Researcher: The target is the response regulator Rcp1 from Spirosoma: MEPDYHAVVAEHNFAQATLLVVEDNPDIWLIVSMMLRRHLPEVSVKHVVNAHQALEYLDQNLSDKGLLPKLILHNLYLPLLIDGLDSLEAIRTKLLECHCQQIPILVMSSSTDPEDIRRAYSSGASGFYLKPLTAAEWSTYFERLRMFWWETIMLPLA

The starting design is a 65-residue minibinder: MKILAQIFLETDEGFKHVEIYKEDNKLYAKDIETDEVDELLDNPKIKAPFKKGIEIALDYILKAQ

Here is the predicted structure of the unmutated complex.
């Protein structure tokens, strides 16, 4: 009997899983943290507010790729656009140096400006998500995040 | 149809805001504004940054058909 595809993906993705969240706005972090607890209780969450903290965290875990995050959620304006773009590039460069470039970085932003989207991808984003406006939309957003990235996509092993 | 993601993708025609869904063990992207549907994988119009970042992880989906 072949293994159930969803069970295989979930067992792989949730094993010792960490999600890194780069977000400087405490009100958004409160919402995100509540949604992650509700929709991804299996995943350990590391929260940082800037590039320095993100890089410091990655540096502390480089000796064991299993300790690196399986996925990174990254705000675009951190607090300014240039800060977020520099952070994305620095994180992607660090991951490349460690041969972990397959780890997805998902940008979350309220911006729909095509130039912001283009620059995010050029700086190393794997995806660009529009931030929702209402509590109900936030819940749907993280339900979908779980379904696609944790239950449909096989996340990389470091 | 269950929507798995709503994201912006770069294509050779520019950025599109799409819904990603799974049907018959394939992934599709539907343009939210035009309702145009394209297959997500094996589609040369979709730019490499999205596909390259997750391409290895998606290989397992294709083999589960």
């Amino acid at each position: 009997m072949e293994p159930d595809y969803h069970a295989v993906v979930a067992e792989h993705n949730f094993a010792q899983a960490t999600l890194l969240v780069v977000e400087d706005n405490p009100d958004i972090w409160l919402i995100v943290s509540m949604m992650l607890r509700r929709h991804l209780p299996e995943v350990s969450v590391k929260h940082v507010v800037n590039a320095h903290q993100a890089l410091e965290y990655l540096d502390q875990n480089l000796s064991d790729k299993g300790l690196l995050p399986k996925l990174i959620l990254h705000n675009l304006y951190l607090p300014l656009l240039i800060d977020g773009l520099d952070s994305l590039e620095a994180i992607r460069t660090k991951l490349l140096e460690c041969h972990c470039q397959q780890i997805p970085i998902l940008v979350m932003s309220s911006s729909t400006d095509p130039e912001d989207i283009r620059r995010a991808y050029s700086s190393g984003a794997s995806g660009f998500y529009l931030k929702p406006l209402t509590a109900a939309e936030w819940s749907t957003y993280f339900e979908r995040l779980r379904m696609f990235w944790w239950e449909t996509i096989m996340l990389p092993l470091a | 149809m269950k929507i798995l993601a709503q994201i912006f993708l770069e294509t050779d025609e520019g950025f599109k805001h799409v819904e990603i869904y799974k049907e018959d063990n394939k992934l599709y992207a539907k343009d939210i504004e035009t309702d145009e549907v394209d297959e997500l994988l094996d589609n040369p119009k979709i730019k490499a940054p999205f596909k390259k970042g997750i391409e290895i992880a998606l290989d397992y989906i294709l083999k589960a058909q």

How does it sit?

Modeller: Its first strand pairs with the target's, backbone to backbone, through binder Phe8 and target Phe128. Binder Phe15 lies against target Ile117, Arg118 and Tyr121, while the binder's helix covers target Trp149, Ile153 and Met154. All structures here are predicted, and every binding outcome is computed from them rather than measured.

Researcher: What do L4M and I7M do?

Modeller: Predicted affinity increases greatly. Binder Met4 keeps target Phe148 and trades Thr152 for Met147. Met7 extends beyond target Tyr129 to Phe148 and Trp149, which binder Phe50 now meets too. Flexible methionine may fit this aromatic patch well, though neither substitution is isolated. Both carry forward.

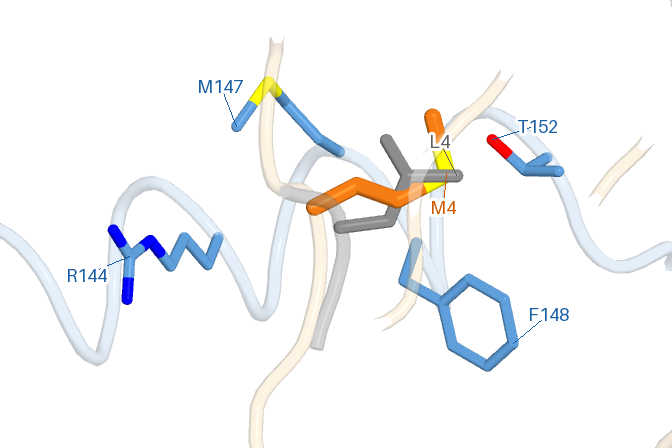
L4M near target Met147, Phe148 and Thr152, with the old side chain gray, the new one orange and target residues blue. These views use one predicted model apiece and draw its polar contacts as dashes; the description keeps to bonds found in a majority of the models.

Researcher: And I3M, M4S, A5G and P49V?

Modeller: The predicted effect is strongly negative, with no reliable placement of the binder. Its Met4 and Ala5 both touched target Phe148, so shrinking them probably removes hydrophobic cover, and glycine may loosen the strand.

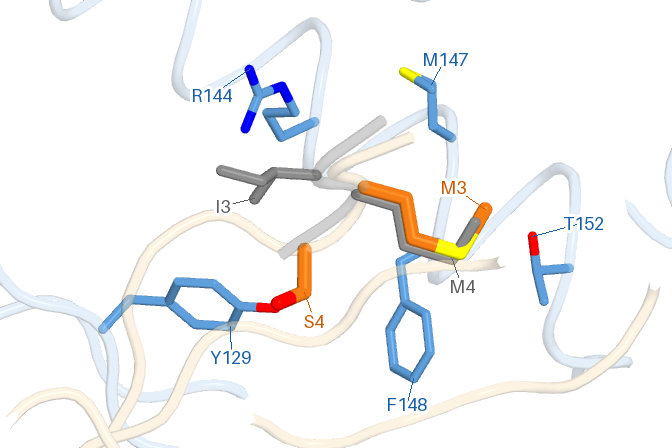
I3M and M4S beside target Arg144, Met147 and Phe148.

Researcher: What about F15I with A57L?

Modeller: That design underperforms in silico. Binder Ile15 keeps target Ile117 and gains Pro114, but loses Arg118 and Tyr121. Leu57 shifts from target Met154 to Tyr5, and binder Gly53 loses its backbone hydrogen bond to Met154. Either substitution could be responsible.

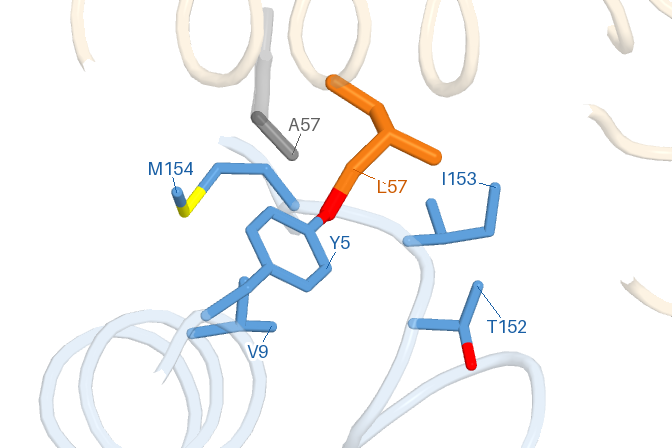
A57L with target Tyr5, Ile153 and Met154.

Researcher: How do L9Q and L27K fare?

Modeller: The modelled interaction gets much weaker, and the pose is uncertain. Binder Leu9 and Leu27 only grazed target Tyr121 and Thr152, so contacts explain little. These leucines may support the binder's own fold.

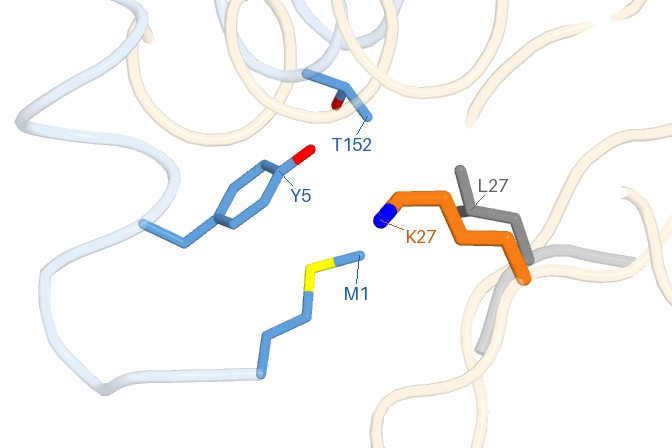
L27K, overlaid on the earlier pose, near target Tyr5 and Thr152.

Researcher: Suppose we make I20M, F50H, G53A and A57S.

Modeller: Predicted affinity decreases sharply, leaving no dependable pose. Binder Ile20 touched target Phe148, Phe50 met Phe148, Trp149 and Ile153, and Gly53 and Ala57 sat against Met154. Polar histidine and serine may suit this greasy surface poorly, and alanine could crowd the backbone hydrogen bond at Gly53.

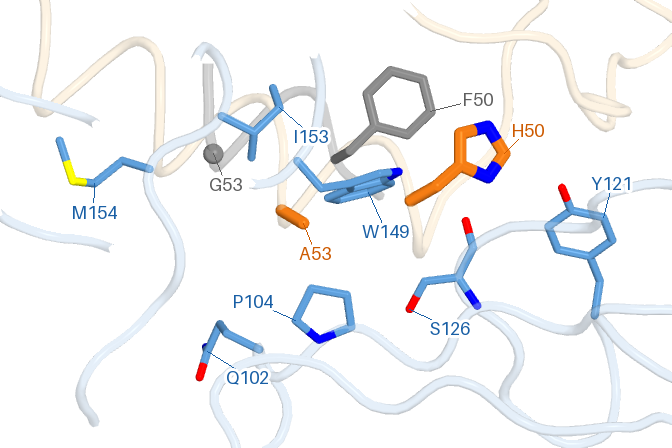
F50H and G53A near target Trp149, Ile153 and Met154.

Researcher: What happens with L9F and A57F?

Modeller: They are expected to reduce affinity substantially. Binder position 9 still just brushes target Tyr121. Phe57 leaves target Met154 for Tyr5 and Thr152, forming a backbone hydrogen bond with Tyr5, while Gly53 loses its bond to Met154. Leu57 accompanied the same loss, suggesting that bulk here displaces the target's tail.

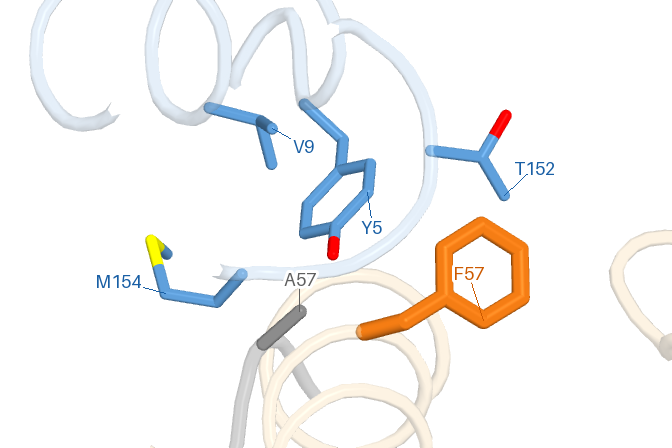
A57F among target Tyr5, Thr152 and Met154.

Researcher: And L9R with K22S?

Modeller: This design underperforms badly in silico and cannot be placed with confidence. Serine is probably too short for binder Lys22's hydrogen bond to target His6, and Arg9 may put a charge into the binder's core.

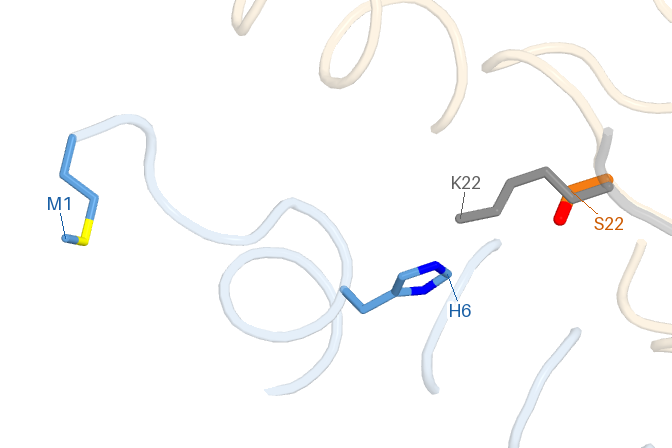
K22S near target Met1 and His6.

Researcher: What comes of M4L, H17E, P49E and I56E?

Modeller: The modelled interaction gets stronger. Where binder Pro49 met only target Ser126, Glu49 forms a salt bridge with Arg92, hydrogen-bonds to Ser126 and touches Gln102 and Pro104. The restored Leu4 covers target Met147, Phe148 and now Thr152. Glu56 retains target Met154, and Glu17 loses histidine's faint contact with Leu130. The charge pairing is a plausible reason, but it is not isolated. All four carry forward into the best design so far.

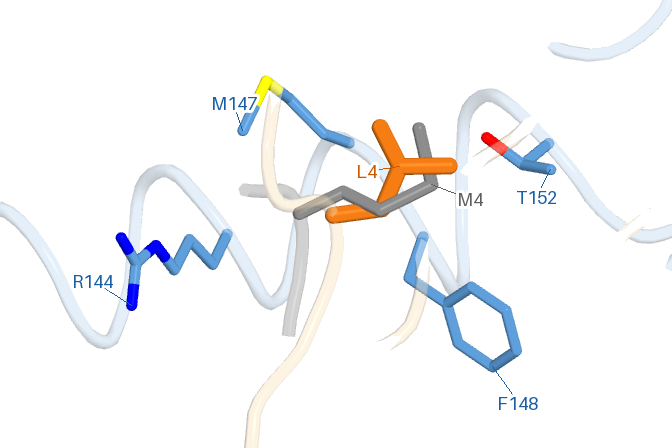
M4L beside target Met147, Phe148 and Thr152.

Researcher: How about I20Y, L40V, A48E and G53I?

Modeller: Predicted affinity falls steeply, and no trustworthy pose emerges. Binder Leu40 and Ala48 had little or no target contact. More likely, Tyr20 crowds target Phe148, or branched Ile53 obstructs the close backbone approach to Met154 that glycine allowed.

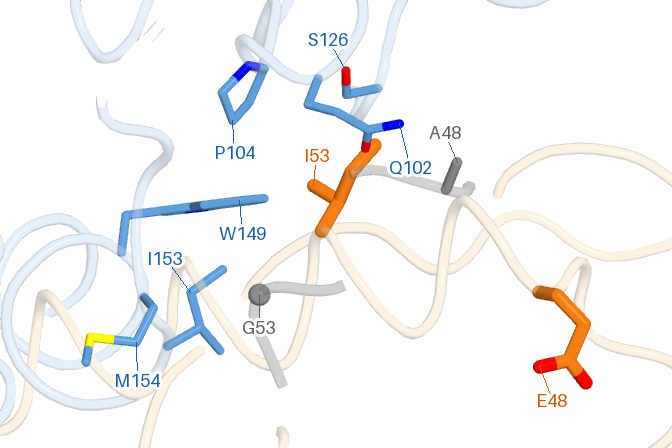
G53I and A48E, overlaid on the earlier pose, near target Ser126, Trp149 and Met154.

Researcher: And F15L with L40A?

Modeller: The predicted effect is heavily negative. Like isoleucine, binder Leu15 reaches target Pro114 and Ile117 but loses Arg118 and Tyr121, suggesting that a flat ring spans this helix better. Ala40 also gives up a slight contact with target Phe148, and binder Lys47 loses Tyr121 and Ser126.

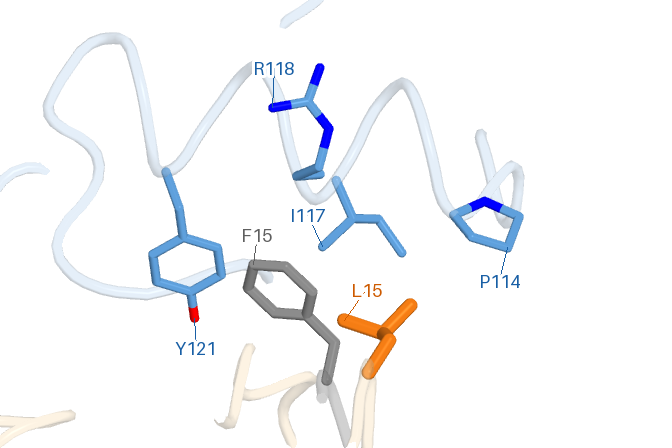
F15L with target Pro114, Ile117, Arg118 and Tyr121.

Researcher: What do K22R and Q65M change?

Modeller: Predicted affinity is essentially unchanged. Binder Arg22 leaves target Tyr5 and His6 and only skims Thr152, while Met65 reaches Tyr5, where glutamine had no stable contact. Gains and losses may cancel, and neither substitution is kept.

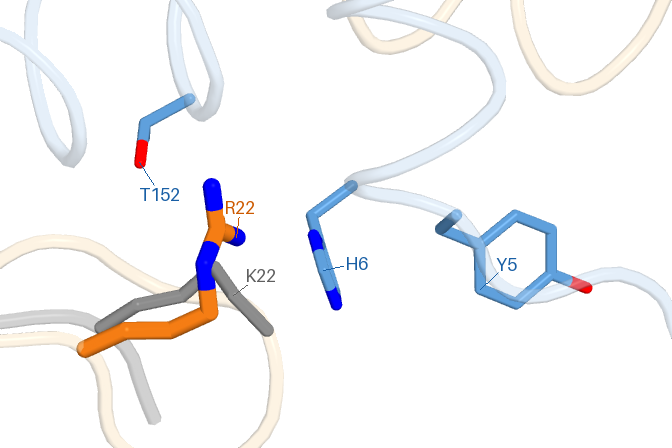
K22R near target Tyr5, His6 and Thr152.

Researcher: What about L9Y and F50R?

Modeller: The modelled interaction gets far weaker, with the binder's position unresolved. Binder Phe50 rested against target Ser126, Phe148 and Trp149, and arginine would bring positive charge to that largely hydrophobic site, near target Arg92. Tyr9 may separately disturb the binder's fold.

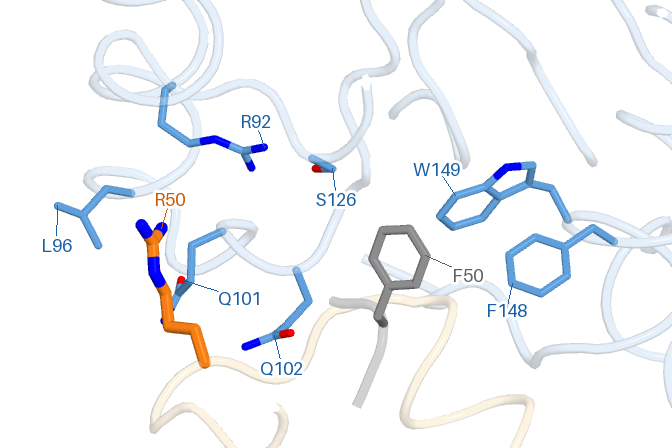
F50R, overlaid on the earlier pose, near target Arg92, Phe148 and Trp149.

Researcher: And F8Y with F50Y?

Modeller: This pair is expected to reduce affinity greatly. Binder Tyr8 keeps phenylalanine's contacts, and Tyr50 holds target Phe148 and Trp149 while swapping Ser126 for Ile153. Those changes hardly explain the drop, although burying unpaired hydroxyl groups could be costly.

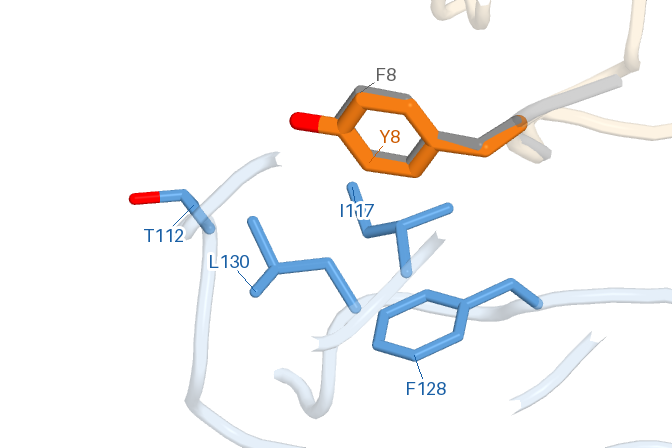
F8Y beside target Ile117, Phe128 and Leu130.

Researcher: How do F8Q, L9K, L27N and Y60F do?

Modeller: They underperform severely in silico, without a credible pose. Binder Phe8 nestled against target Ile117 and Phe128, Leu27 against Thr152, and Tyr60 against Val8 and Met154. Three hydrophobic side chains turn polar at once, plausibly harming both interface and fold.

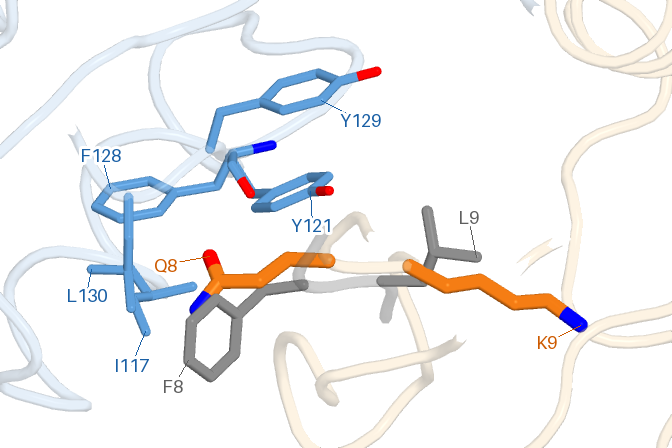
F8Q and L9K, overlaid on the earlier pose, near target Ile117, Tyr121 and Phe128.

Researcher: What follows from K2I, I3F, L4Y and E10D?

Modeller: Predicted affinity decreases drastically, and the arrangement is unclear. Binder Lys2 and Ile3 touched target Met147 and Arg144, while Glu10 had no lasting contact. Tyrosine may be too bulky for Leu4's place among target Met147, Phe148 and Thr152, though the cause is not isolated.

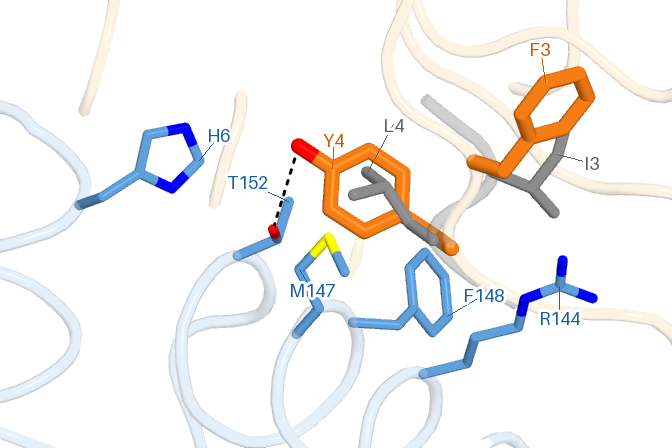
L4Y and I3F near target Arg144, Met147 and Phe148.

Researcher: And F8W, E10M, A48N and I61Q?

Modeller: The predicted effect is strongly negative. Binder Trp8 retains phenylalanine's contacts, and the previously unengaged positions 10 and 48 now meet target Tyr121, with Asn48 hydrogen-bonding to it and to Ser126's backbone. Gln61 bonds to target Tyr5's backbone but loses Val8, and binder Leu4 loses Thr152. The contacts leave the drop largely unexplained, though tryptophan may strain the fit.

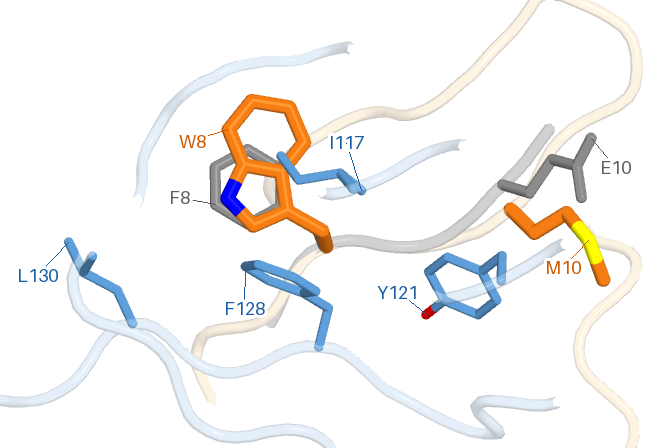
F8W and E10M with target Ile117, Tyr121 and Phe128.

Researcher: Which design is best overall?

Modeller: The one carrying I7M, H17E, P49E and I56E, with Leu4 restored. Its predicted interface is confident, and its expected affinity is far above the start's: MKILAQMFLETDEGFKEVEIYKEDNKLYAKDIETDEVDELLDNPKIKAEFKKGIEEALDYILKAQ

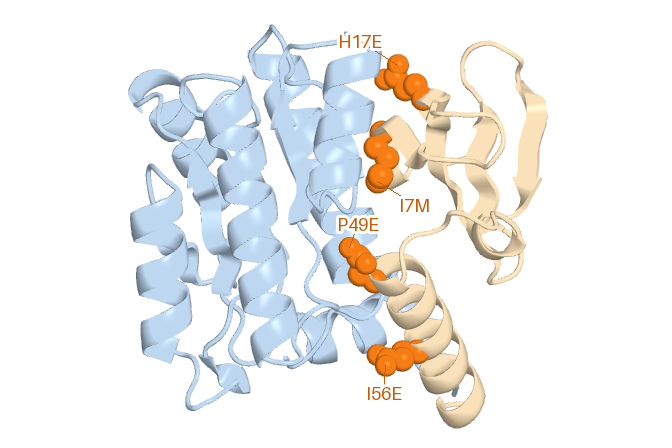
The final complex, with the target pale blue, the binder pale orange and side chains that differ from the start as orange spheres.

Researcher: So what does this target want from a binder?

Modeller: The predictions favor hydrophobic cover for target Phe148 and Trp149, from leucine or methionine at binder position 4, Met7, Ile20 and Phe50. They favor binder Phe8 at the strand pairing with target Phe128, and Phe15 across Ile117, Arg118 and Tyr121. Binder Glu49 complements target Arg92, while small Gly53 and Ala57 appear to leave room for the backbone bond to target Met154.

They disfavor bulk at binder positions 53 and 57, polar groups at 8 and 50, a larger ring at 8, aliphatic replacements at 15, and replacing Leu9 despite its minimal target contact. Because the substitutions came in groups, each preference remains an inference.